Mutations in a minibinder against an acyltransferase

The target was an acyltransferase, or possibly one domain of it, with this sequence: MLPDADELAEVLLDLAVPHEDINALVRMGRRVTDDPELLRFLRASVEELVRGMGEVGGAVDLPQLDWASGPLQRCFPVYVFVAALPYTRAYHRARGIPADVSRRTLADLGRNMTVHRRRYGRAGVQAPWWLTRHFRGELYQLGRLQFERTRPGQRTARALTAAGLDMGSGALCLNLHIPDCLGPLSPAACERSLALAADFFATHYPEEKFRAALCHSWLLDGQLKQYLPADSNIVRFQDRFHIVHEDREQADTEPVQFVFGDPELAVGTLPRRTAVERAVGDHLRAGGHWYIGHGWFAL

The starting binder had 70 residues: SLRQLLLRLFFRWLKRRMRRKYGPNVHVWLVADDETFTLTYEGDPDYSPARAEFRRLVARFRAFLRRLFG

Backbone model:
Amino acid sequence: MLPDADELAEVLLDLAVPHEDINALVRMGRRVTDDPELLRFLRASVEELVRGMGEVGGAVDLPQLDWASGPLQRCFPVYVFVAALPYTRAYHRARGIPADVSRRTLADLGRNMTVHRRRYGRAGVQAPWWLTRHFRGELYQLGRLQFERTRPGQRTARALTAAGLDMGSGALCLNLHIPDCLGPLSPAACERSLALAADFFATHYPEEKFRAALCHSWLLDGQLKQYLPADSNIVRFQDRFHIVHEDREQADTEPVQFVFGDPELAVGTLPRRTAVERAVGDHLRAGGHWYIGHGWFAL
Amino acid sequence: SLRQLLLRLFFRWLKRRMRRKYGPNVHVWLVADDETFTLTYEGDPDYSPARAEFRRLVARFRAFLRRLFG
């Protein structure tokens, strides 16, 4: 199931796992290999992850190691993704996915571990269910943005139909995700990503028709326009979208995580170095809240 | 410990409940240490009432643990 110790270290480096986490992960990997119960759980987890790989809308319910705690429990998803990697690579090869796109996409595992380390000060995976998209051929990193093959939710689907888009059976969308660490979200970077995505999906998923790009993010919260100028990167990004709605439920941890790296930071301690830092922090300091916005544009 | 057992039972119940009620695309995840835990939720991005119920159930459980263990 898992590579030997030397190969495992190389795989973890390729997945951009933080260097300080690699030795502990290699040591714990021996425990997973040597313990029949852990190995059985690993096999079951991989089977769940790879079932229906490549399909849009497949339900994935990763089993959780809930009878353990500490480093092994926090890190177990890493071993599930590493053990699944041969299947993911075979899928990417069959689809003709370029090796650099595959590597860049799957390296989000290491980025997720970096986020976990910032938040908790130790090794682990912040959101393992998020990474199933990457390892199942549902999501690709294409320039500044990530693109997920998906079906829209009910509210968004109604909005697309009302706008005249054919959302009949089998209609798909590209859900846009914005990594927090790949440079400015400039109009040029977004246009480049969209151009890369258009070519990529036409080439590698020619049987699929993507009606719209979707985005579900605090970056679509209209309150940002109270703080940022019309020509800012974020406001220009927002202006690409038709907004369907905003969540009623506050999502303050989202911008704090995205902008400051740790969702648990006290509002009074947030830096004010940039316009975005001031926008997010000043609104929170004034007792305001941030919300997930939901938007689309036609492809 | 009893605290850890109750947490695991609650996690399993909560995950099952949320998935049964709101569908198979709901994700509930537990990160636990000896003294702290975090439960996280993701569901249909267009359907916010599920998140509110999740938060209420977790808050009730945290209050229950405080009454039982201080």
């Amino acid at each position: 199931m898992l590579p030997d110790a030397d190969e495992l270290a190389e795989v973890l480096l390729d997945l951009a796992v933080p260097h300080e986490d690699i030795n502990a992960l290699v040591r714990m990997g021996r425990r997973v290999t040597d313990d029949p119960e852990l190995l059985r759980f690993l096999r079951a987890s991989v089977e769940e992850l790879v079932r229906g790989m490549g399909e849009v809308g497949g339900a994935v319910d990763l089993p959780q190691l809930d009878w353990a705690s500490g480093p092994l429990q926090r890190c177990f998803p890493v071993y599930v993704f590493v053990a699944a990697l041969p299947y993911t690579r075979a899928y990417h090869r069959a689809r003709g996915i370029p090796a650099d796109v595959s590597r860049r996409t799957l390296a989000d595992l290491g980025r997720n571990m970096t986020v976990h380390r910032r938040r908790y000060g130790r090794a682990g995976v912040q959101a393992p269910w998020w990474l199933t998209r990457h390892f199942r051929g549902e999501l690709y990193q294409l320039g500044r943005l990530q693109f997920e093959r998906t079906r829209p939710g009910q509210r968004t689907a109604r909005a697309l139909t009302a706008a005249g888009l054919d959302m009949g059976s089998g209609a798909l969308c590209l859900n846009l995700h914005i990594p927090d660490c790949l440079g400015p979200l400039s109009p040029a970077a977004c246009e480049r990503s969209l151009a890369l995505a258009a070519d990529f999906f036409a080439t590698h998923y020619p049987e699929e028709k993507f009606r719209a790009a979707l985005c579900h993010s605090w970056l679509l919260d209209g309150q940002l326009k109270q703080y940022l100028p019309a020509d800012s990167n974020i406001v220009r990004f927002q202006d690409r979208f038709h907004i369907v709605h905003e969540d009623r439920e506050q999502a303050d941890t989202e911008p704090v995580q995205f902008v400051f790296g740790d969702p648990e930071l006290a509002v009074g301690t947030l830096p004010r170095r940039t316009a975005v830092e001031r926008a997010v922090g000043d609104h929170l300091r004034a007792g305001g809240h941030w919300y997930i916005g939901h938007g689309w544009f036609a492809l | 410990s009893l605290r850890q057992l109750l947490l695991r039972l609650f996690f399993r119940w909560l995950k099952r409940r949320m998935r049964r009620k709101y569908g198979p695309n709901v994700h509930v995840w537990l990160v636990a240490d000896d003294e702290t835990f975090t439960l996280t939720y993701e569901g249909d991005p267009d359907y916010s009432p599920a998140r509110a119920e999740f938060r209420r159930l977790v808050a009730r459980f945290r209050a229950f643990l405080r009454r039982l263990f201080g």

The site on the target included an acidic loop carrying Asp61, Gln64 and Asp66, a basic patch at Arg74 and Arg122, and a helix presenting Trp129 and Arg133. The binder's first helix lay along the acidic loop, its first strand ran past Trp129 toward the basic patch, and a later loop and its second helix reached target Thr156 and Glu249. All structures and outcomes here were computed predictions, with no experimental check.

1. The sequence containing W29Q+L30Y+E42D+S48R was predicted to bind far more tightly and became the working design. Binder Trp29 had rested against target Gln64, Pro77, Pro128 and Trp129, whereas the smaller Gln29 only grazed that surface. The binder shifted, its Ala32 and Asp33 gaining hydrogen bonds to target Gln73 and Gly70, although Asp33 lost a salt bridge to target Arg122. Binder positions 30 and 42 kept their contacts, and Arg48 had no stable partner. Removing the bulky indole may have let the strand settle differently, but no mutation was tested alone.

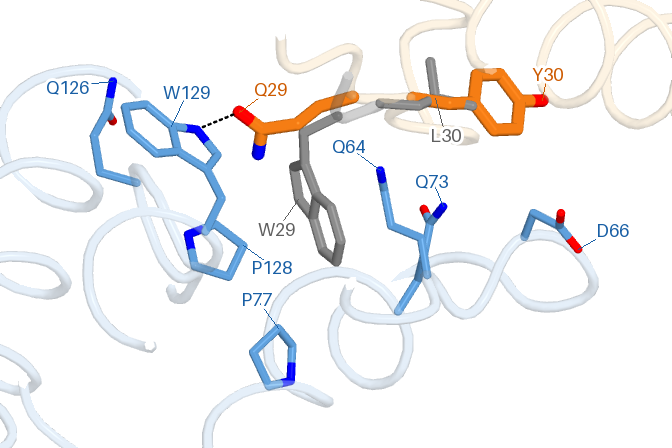
W29Q+L30Y near target Gln64, Gln73 and Trp129, with old side chains gray, new ones orange and target residues blue. Each close-up shows one of several predicted models, with close polar atoms joined by dashes; the description keeps to bonds found in a majority of the models.

2. F11W+G43S was predicted to be strongly affinity-reducing and was dropped. Binder Trp11 covered target Gln64 and Asp66 as Phe11 had, and Ser43 settled against target His216, while binder Asp42 lost its packing against target Trp129. The larger ring or the loss of a flexible loop glycine could have been responsible.

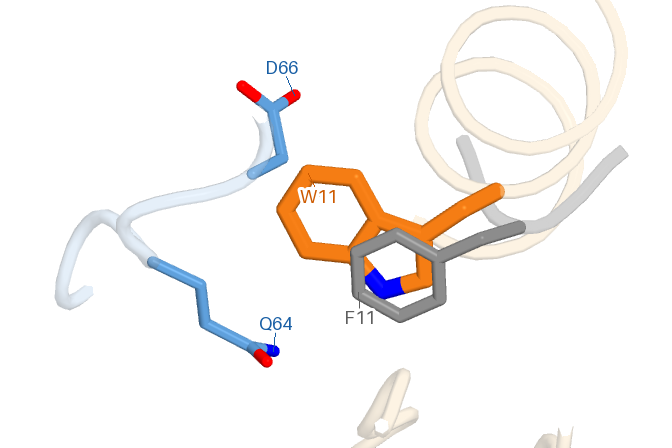
F11W beside target Gln64 and Asp66.

3. The binder was changed by R12H+R19H, and modelled binding was impaired, so neither was kept. Binder His12 hydrogen-bonded to target Asp66 where Arg12 had formed a salt bridge, and His19 added a hydrogen bond to target Asp61. Binder Arg8 picked up a salt bridge to Asp66, but two mostly neutral histidines probably suited the acidic loop less well than arginines.

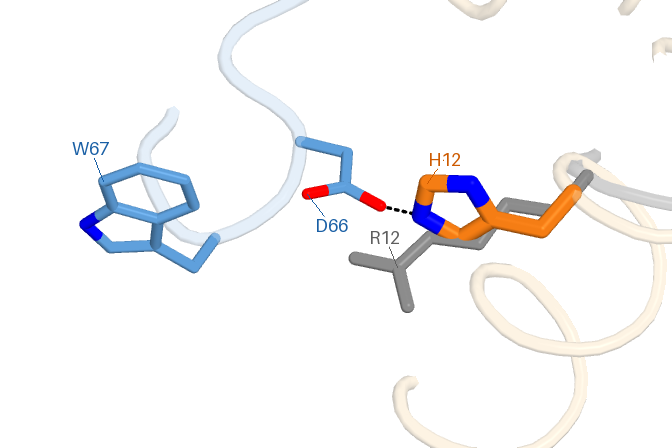
R12H beside target Asp66 and Trp67.

4. In the prediction, D42E+P49E seemed binding-neutral, and the working design stood. Either acid at binder position 42 lay against target Trp129 and paired with Arg133, suggesting that side-chain length mattered little there. Binder position 49 made no lasting contact before or after.

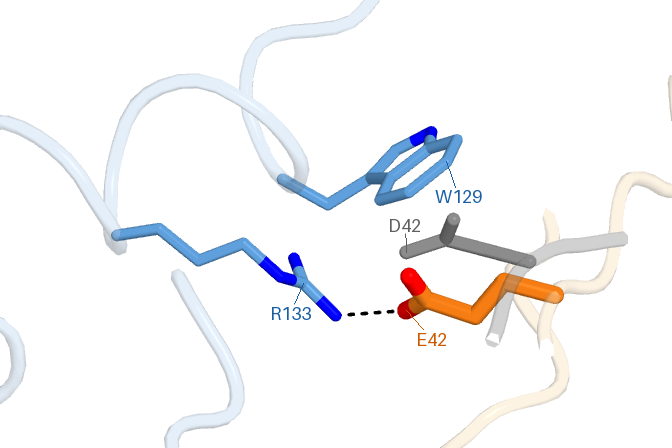
D42E beside target Trp129 and Arg133.

5. Applied to the working design, K15H+V28T+Y30N+D42E strongly disfavored predicted binding and was discarded. Binder Tyr30 had made backbone hydrogen bonds to target Gln64 and Gln73. Asn30 hardly reached either, and binder Ala32 also let go of Gln73. Binder His15 replaced a salt bridge to target Asp61 with a hydrogen bond, while Thr28 and Glu42 kept their polar contacts. Asparagine favors strands less than tyrosine does and may have loosened this edge.

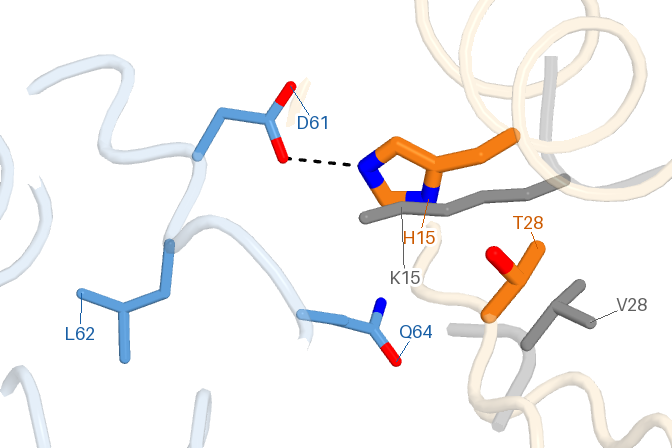
K15H+V28T near target Asp61, Leu62 and Gln64.

6. The sequence containing F11N+D33Y+T40F+D46Y was predicted to bind far more loosely and was set aside. It could not be placed reliably, so its contacts were unknown. The mutations removed the binder's Phe11 ring, the Asp33 charge that had paired with target Arg74, and Thr40, which had hydrogen-bonded to target Trp129.

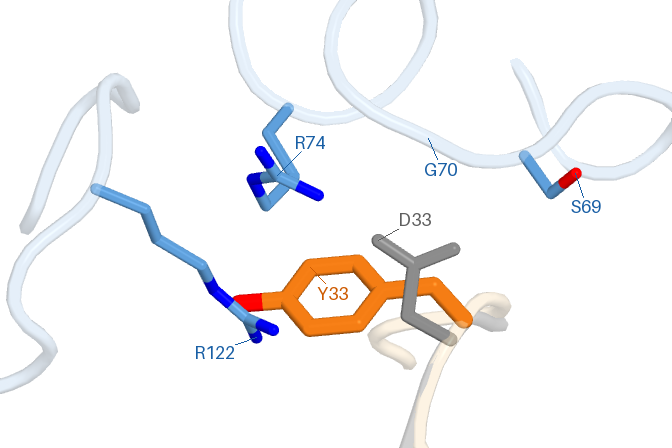
D33Y laid onto the earlier design's pose, near target Gly70, Arg74 and Arg122.

7. H27Y+A63R was computed to be affinity-enhancing, and both mutations were carried forward. Binder His27 had leaned on target Trp129, and the longer Tyr27 reached target Asp61 as well. Binder position 63 had no regular partner as either residue. The wider reach of tyrosine was the likelier explanation, although an indirect effect of Arg63 on the binder's second helix remained possible.

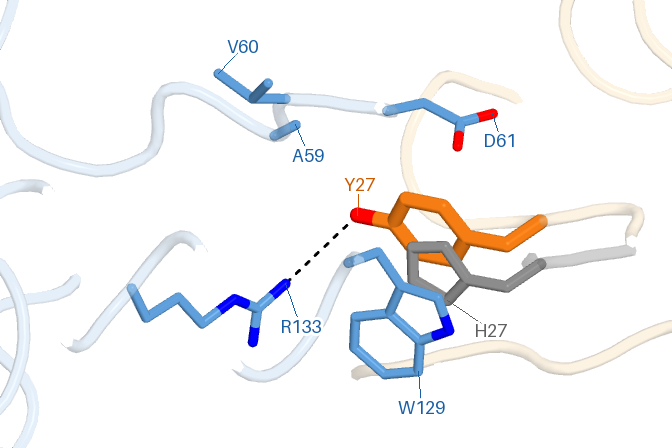
H27Y near target Asp61, Trp129 and Arg133.

8. The binder was altered by D46E+R48K, and predicted binding suffered, so the pair was dropped. In the working design, binder Asp46 now formed a salt bridge with target Arg248, and Arg48 lay against target Arg248 and Glu249. Glu46 lost its hold and Lys48 only brushed Glu249. Both charges were conserved, which suggested that side-chain shape mattered here.

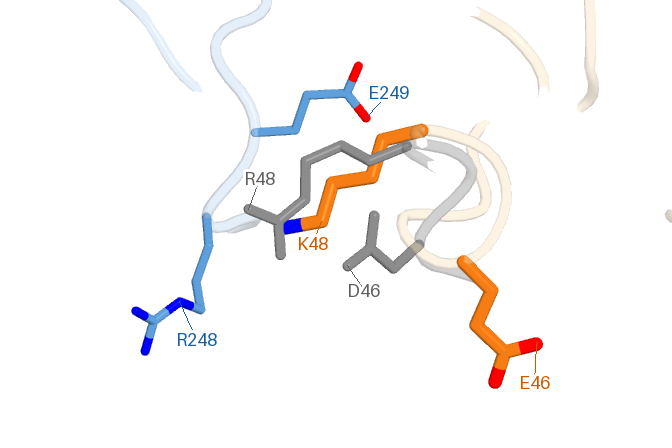
D46E+R48K near target Arg248 and Glu249.

9. As modelled, K15V+Q29S+G43P+Y47W seemed to hurt binding greatly and was not kept. Binder Val15, short and uncharged, lost the salt bridge to target Asp61, and Ser29 gave up most contact with target Gln64. In the binder's loop, Pro43 met target His216 and Trp47 found no steady partner. The lost charge pair was one plausible cause among several.

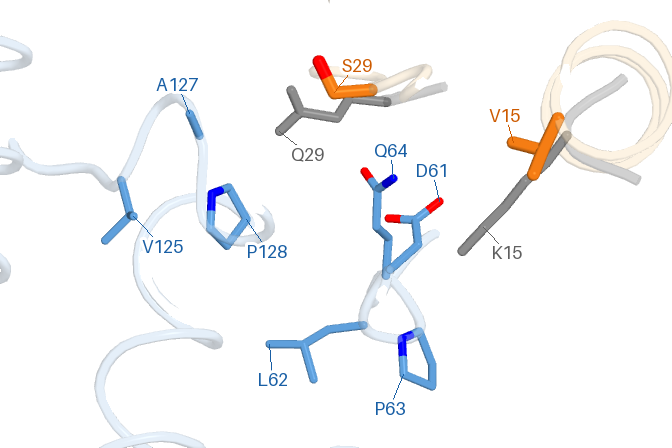
K15V+Q29S near target Asp61, Gln64 and Pro128.

10. Applied to the working design, K15H+Y41V was about neutral for predicted binding and was not adopted. Binder His15 exchanged the salt bridge to target Asp61 for a hydrogen bond, and Val41 lost the hydrogen bond from Tyr41 to target Glu249. New hydrogen bonds from binder Arg19 and Tyr27 to target Val60 and Gln64 may have compensated.

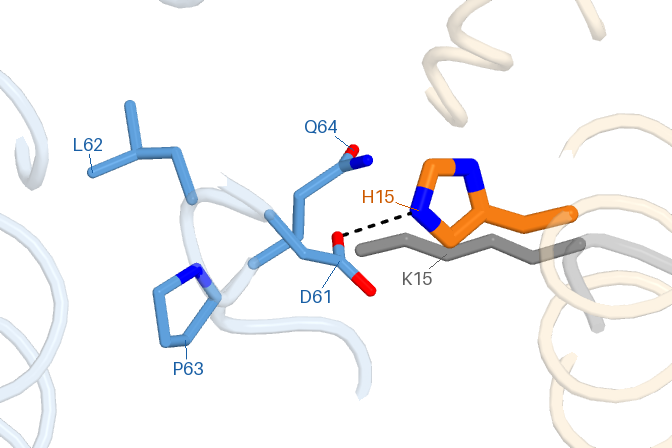
K15H beside target Asp61 and Gln64.

11. The sequence containing F11S+D44S was expected to bind far more loosely and was discarded. The small Ser11 no longer covered target Gln64 and Asp66. Binder Asp44 had fitted against target Gly153 and His294 and hydrogen-bonded to the backbone and side chain of Thr156, bonds that Ser44 did not make. Two separate parts of the interface thus lost contacts together.

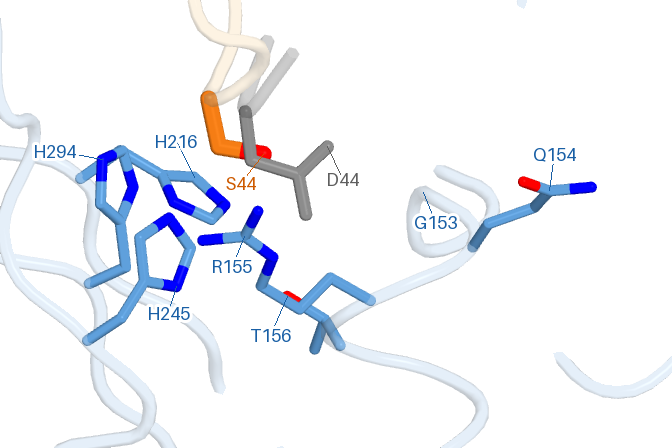
D44S near target Gly153, Thr156 and His294.

12. F11Y+D44S was predicted to be affinity-reducing and was also dropped. Binder Tyr11 retained the packing against target Gln64 and Asp66 and hydrogen-bonded to Gln64, while Ser44 again missed target Thr156. This design differed from the previous one only at position 11 and lost less, so a ring there appeared preferable to serine.

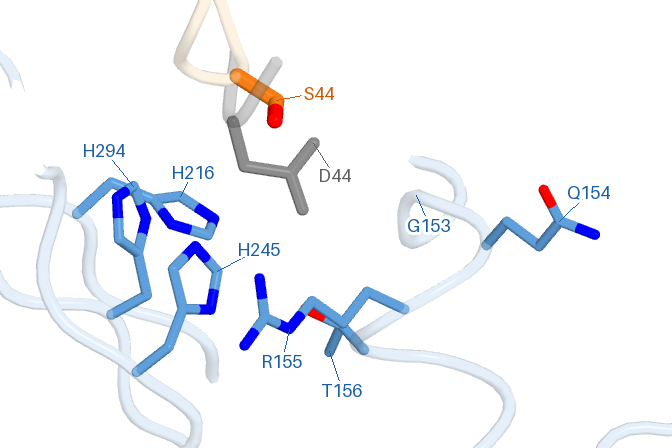
D44S with target Gly153, Arg155, Thr156 and His245.

13. The binder was changed by V28S+R48Y, and a large predicted impairment followed, leaving the working design in place. No dependable pose emerged to explain it. Binder Val28 had made a backbone hydrogen bond to target Gln64, and serine may have supported the strand less well. Tyr48 also removed a positive charge that had sat beside target Glu249.

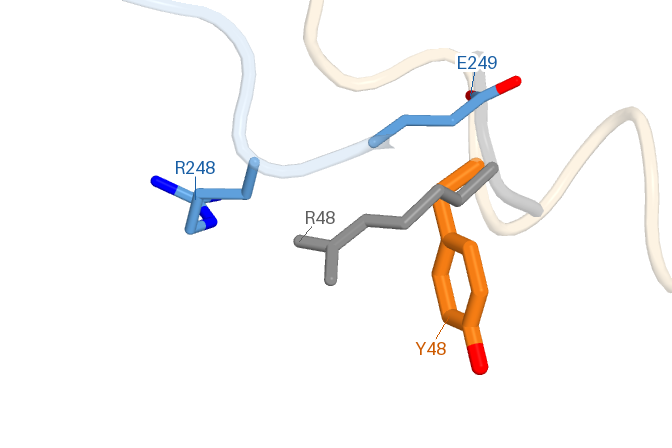
R48Y laid onto the earlier design's pose, near target Arg248 and Glu249.

14. In the prediction, R8Y+F11H+D33N+R48E seemed to hurt binding severely and was set aside. Its placement was too uncertain to read new contacts. The binder had lost Arg8 and Phe11 beside target Asp66, lost the acid facing target Arg74, and gained an acid at a position near target Glu249. A poorer charge match was a reasonable guess.

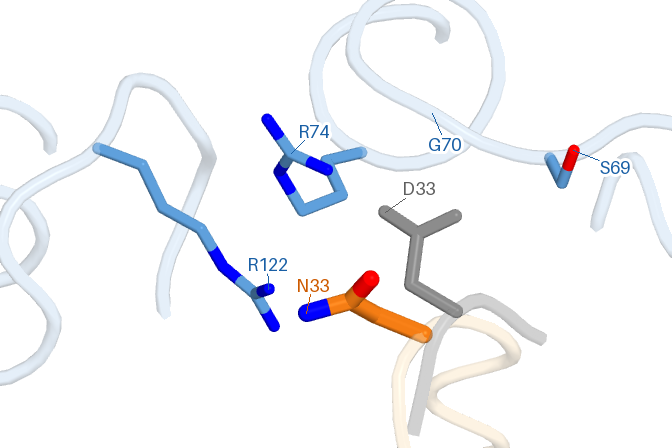
D33N laid onto the earlier design's pose, near target Gly70, Arg74 and Arg122.

15. Applied to the working design, K15R+V31E favored predicted binding, and both mutations were kept. Binder Val31 had only skimmed the basic patch, whereas Glu31 formed salt bridges with target Arg74 and Arg122. Binder Arg15 preserved the salt bridge to target Asp61 and added a hydrogen bond to its backbone. Both side chains complemented the local charge, and either or both could have supplied the gain.

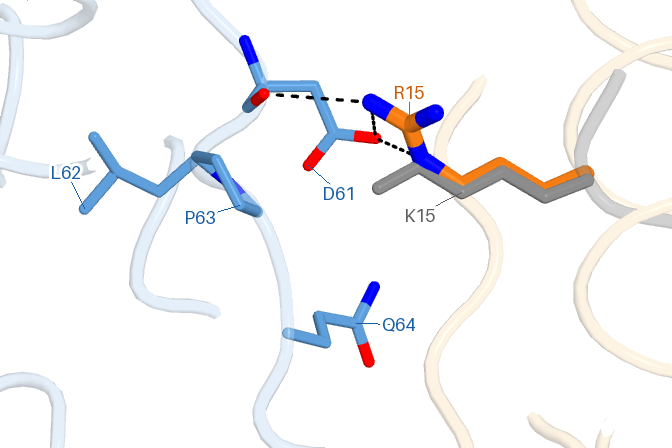
K15R beside target Asp61 and Leu62.

16. The sequence containing F11Y+E31L was predicted to bind more loosely and was not retained. Binder Leu31 gave up the salt bridges to target Arg74 and Arg122, the most evident loss. Tyr11 kept the ring packing and hydrogen-bonded to the backbone of target Gln64. However, binder Val28 lost its own bond to Gln64, as in design 12, so tyrosine may also have carried a cost.

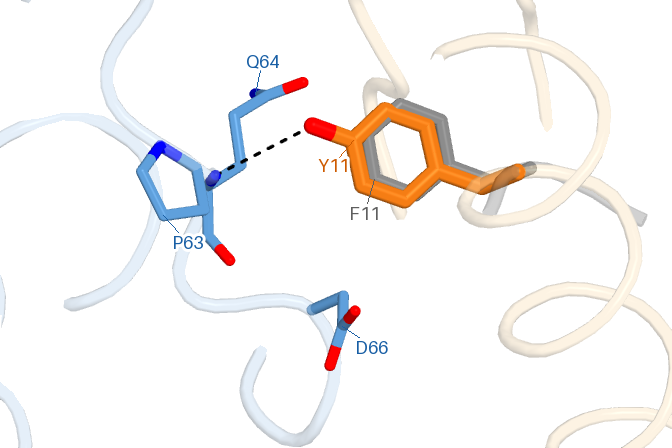
F11Y beside target Pro63, Gln64 and Asp66.

17. F11Q+N25W+E31S+D33Y was computed to be strongly affinity-reducing and was dropped. The mutations removed both binder acids paired with target Arg74, the Phe11 ring, and Asn25, which had hydrogen-bonded to target Arg133. Without a trustworthy pose, the cause could not be narrowed further.

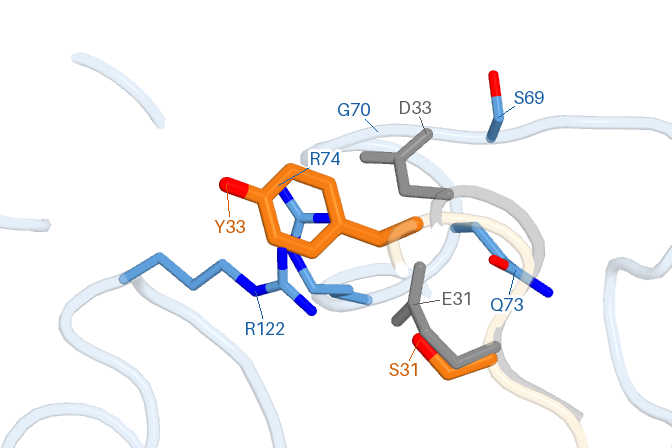
E31S+D33Y laid onto the earlier design's pose, near target Gln73, Arg74 and Arg122.

Design 15 was the best overall and was predicted to bind far better than the start. It carried K15R+H27Y+W29Q+L30Y+V31E+E42D+S48R+A63R, giving this sequence: SLRQLLLRLFFRWLRRRMRRKYGPNVYVQYEADDETFTLTYDGDPDYRPARAEFRRLVARFRRFLRRLFG

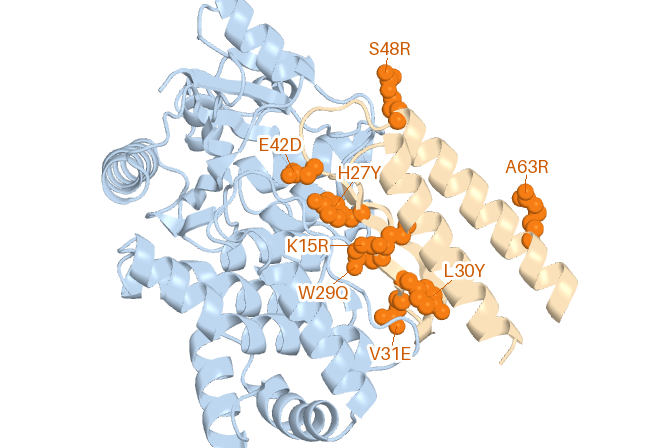
The final complex, with the target pale blue, the binder pale orange and side chains that differ from the start as orange spheres.

The predictions favored a binder that matched each charged region of the target. Binder Arg12 and Arg15 paired with target Asp66 and Asp61, while binder Glu31 and Asp33 met the basic patch. Phenylalanine at binder position 11 covered target Gln64 and Asp66, and every design replacing it fared worse, though always alongside other mutations. The favored binder strand had Tyr27 spanning target Asp61 and Trp129, glutamine at 29, and backbone hydrogen bonds from Val28, Tyr30 and neighboring Ala32 to target Gln64 and Gln73. Further along the binder, the favored residues were either acid at 42 for target Arg133, aspartate at 44 for target Thr156, and arginine at 48 beside target Glu249. With the caution that mutations came in groups, the predictions argued against small or polar replacements for Phe11, weaker strand formers at 28 and 30, trading both Arg12 and Arg19 for histidine, and removing the acids at 31, 33 and 44.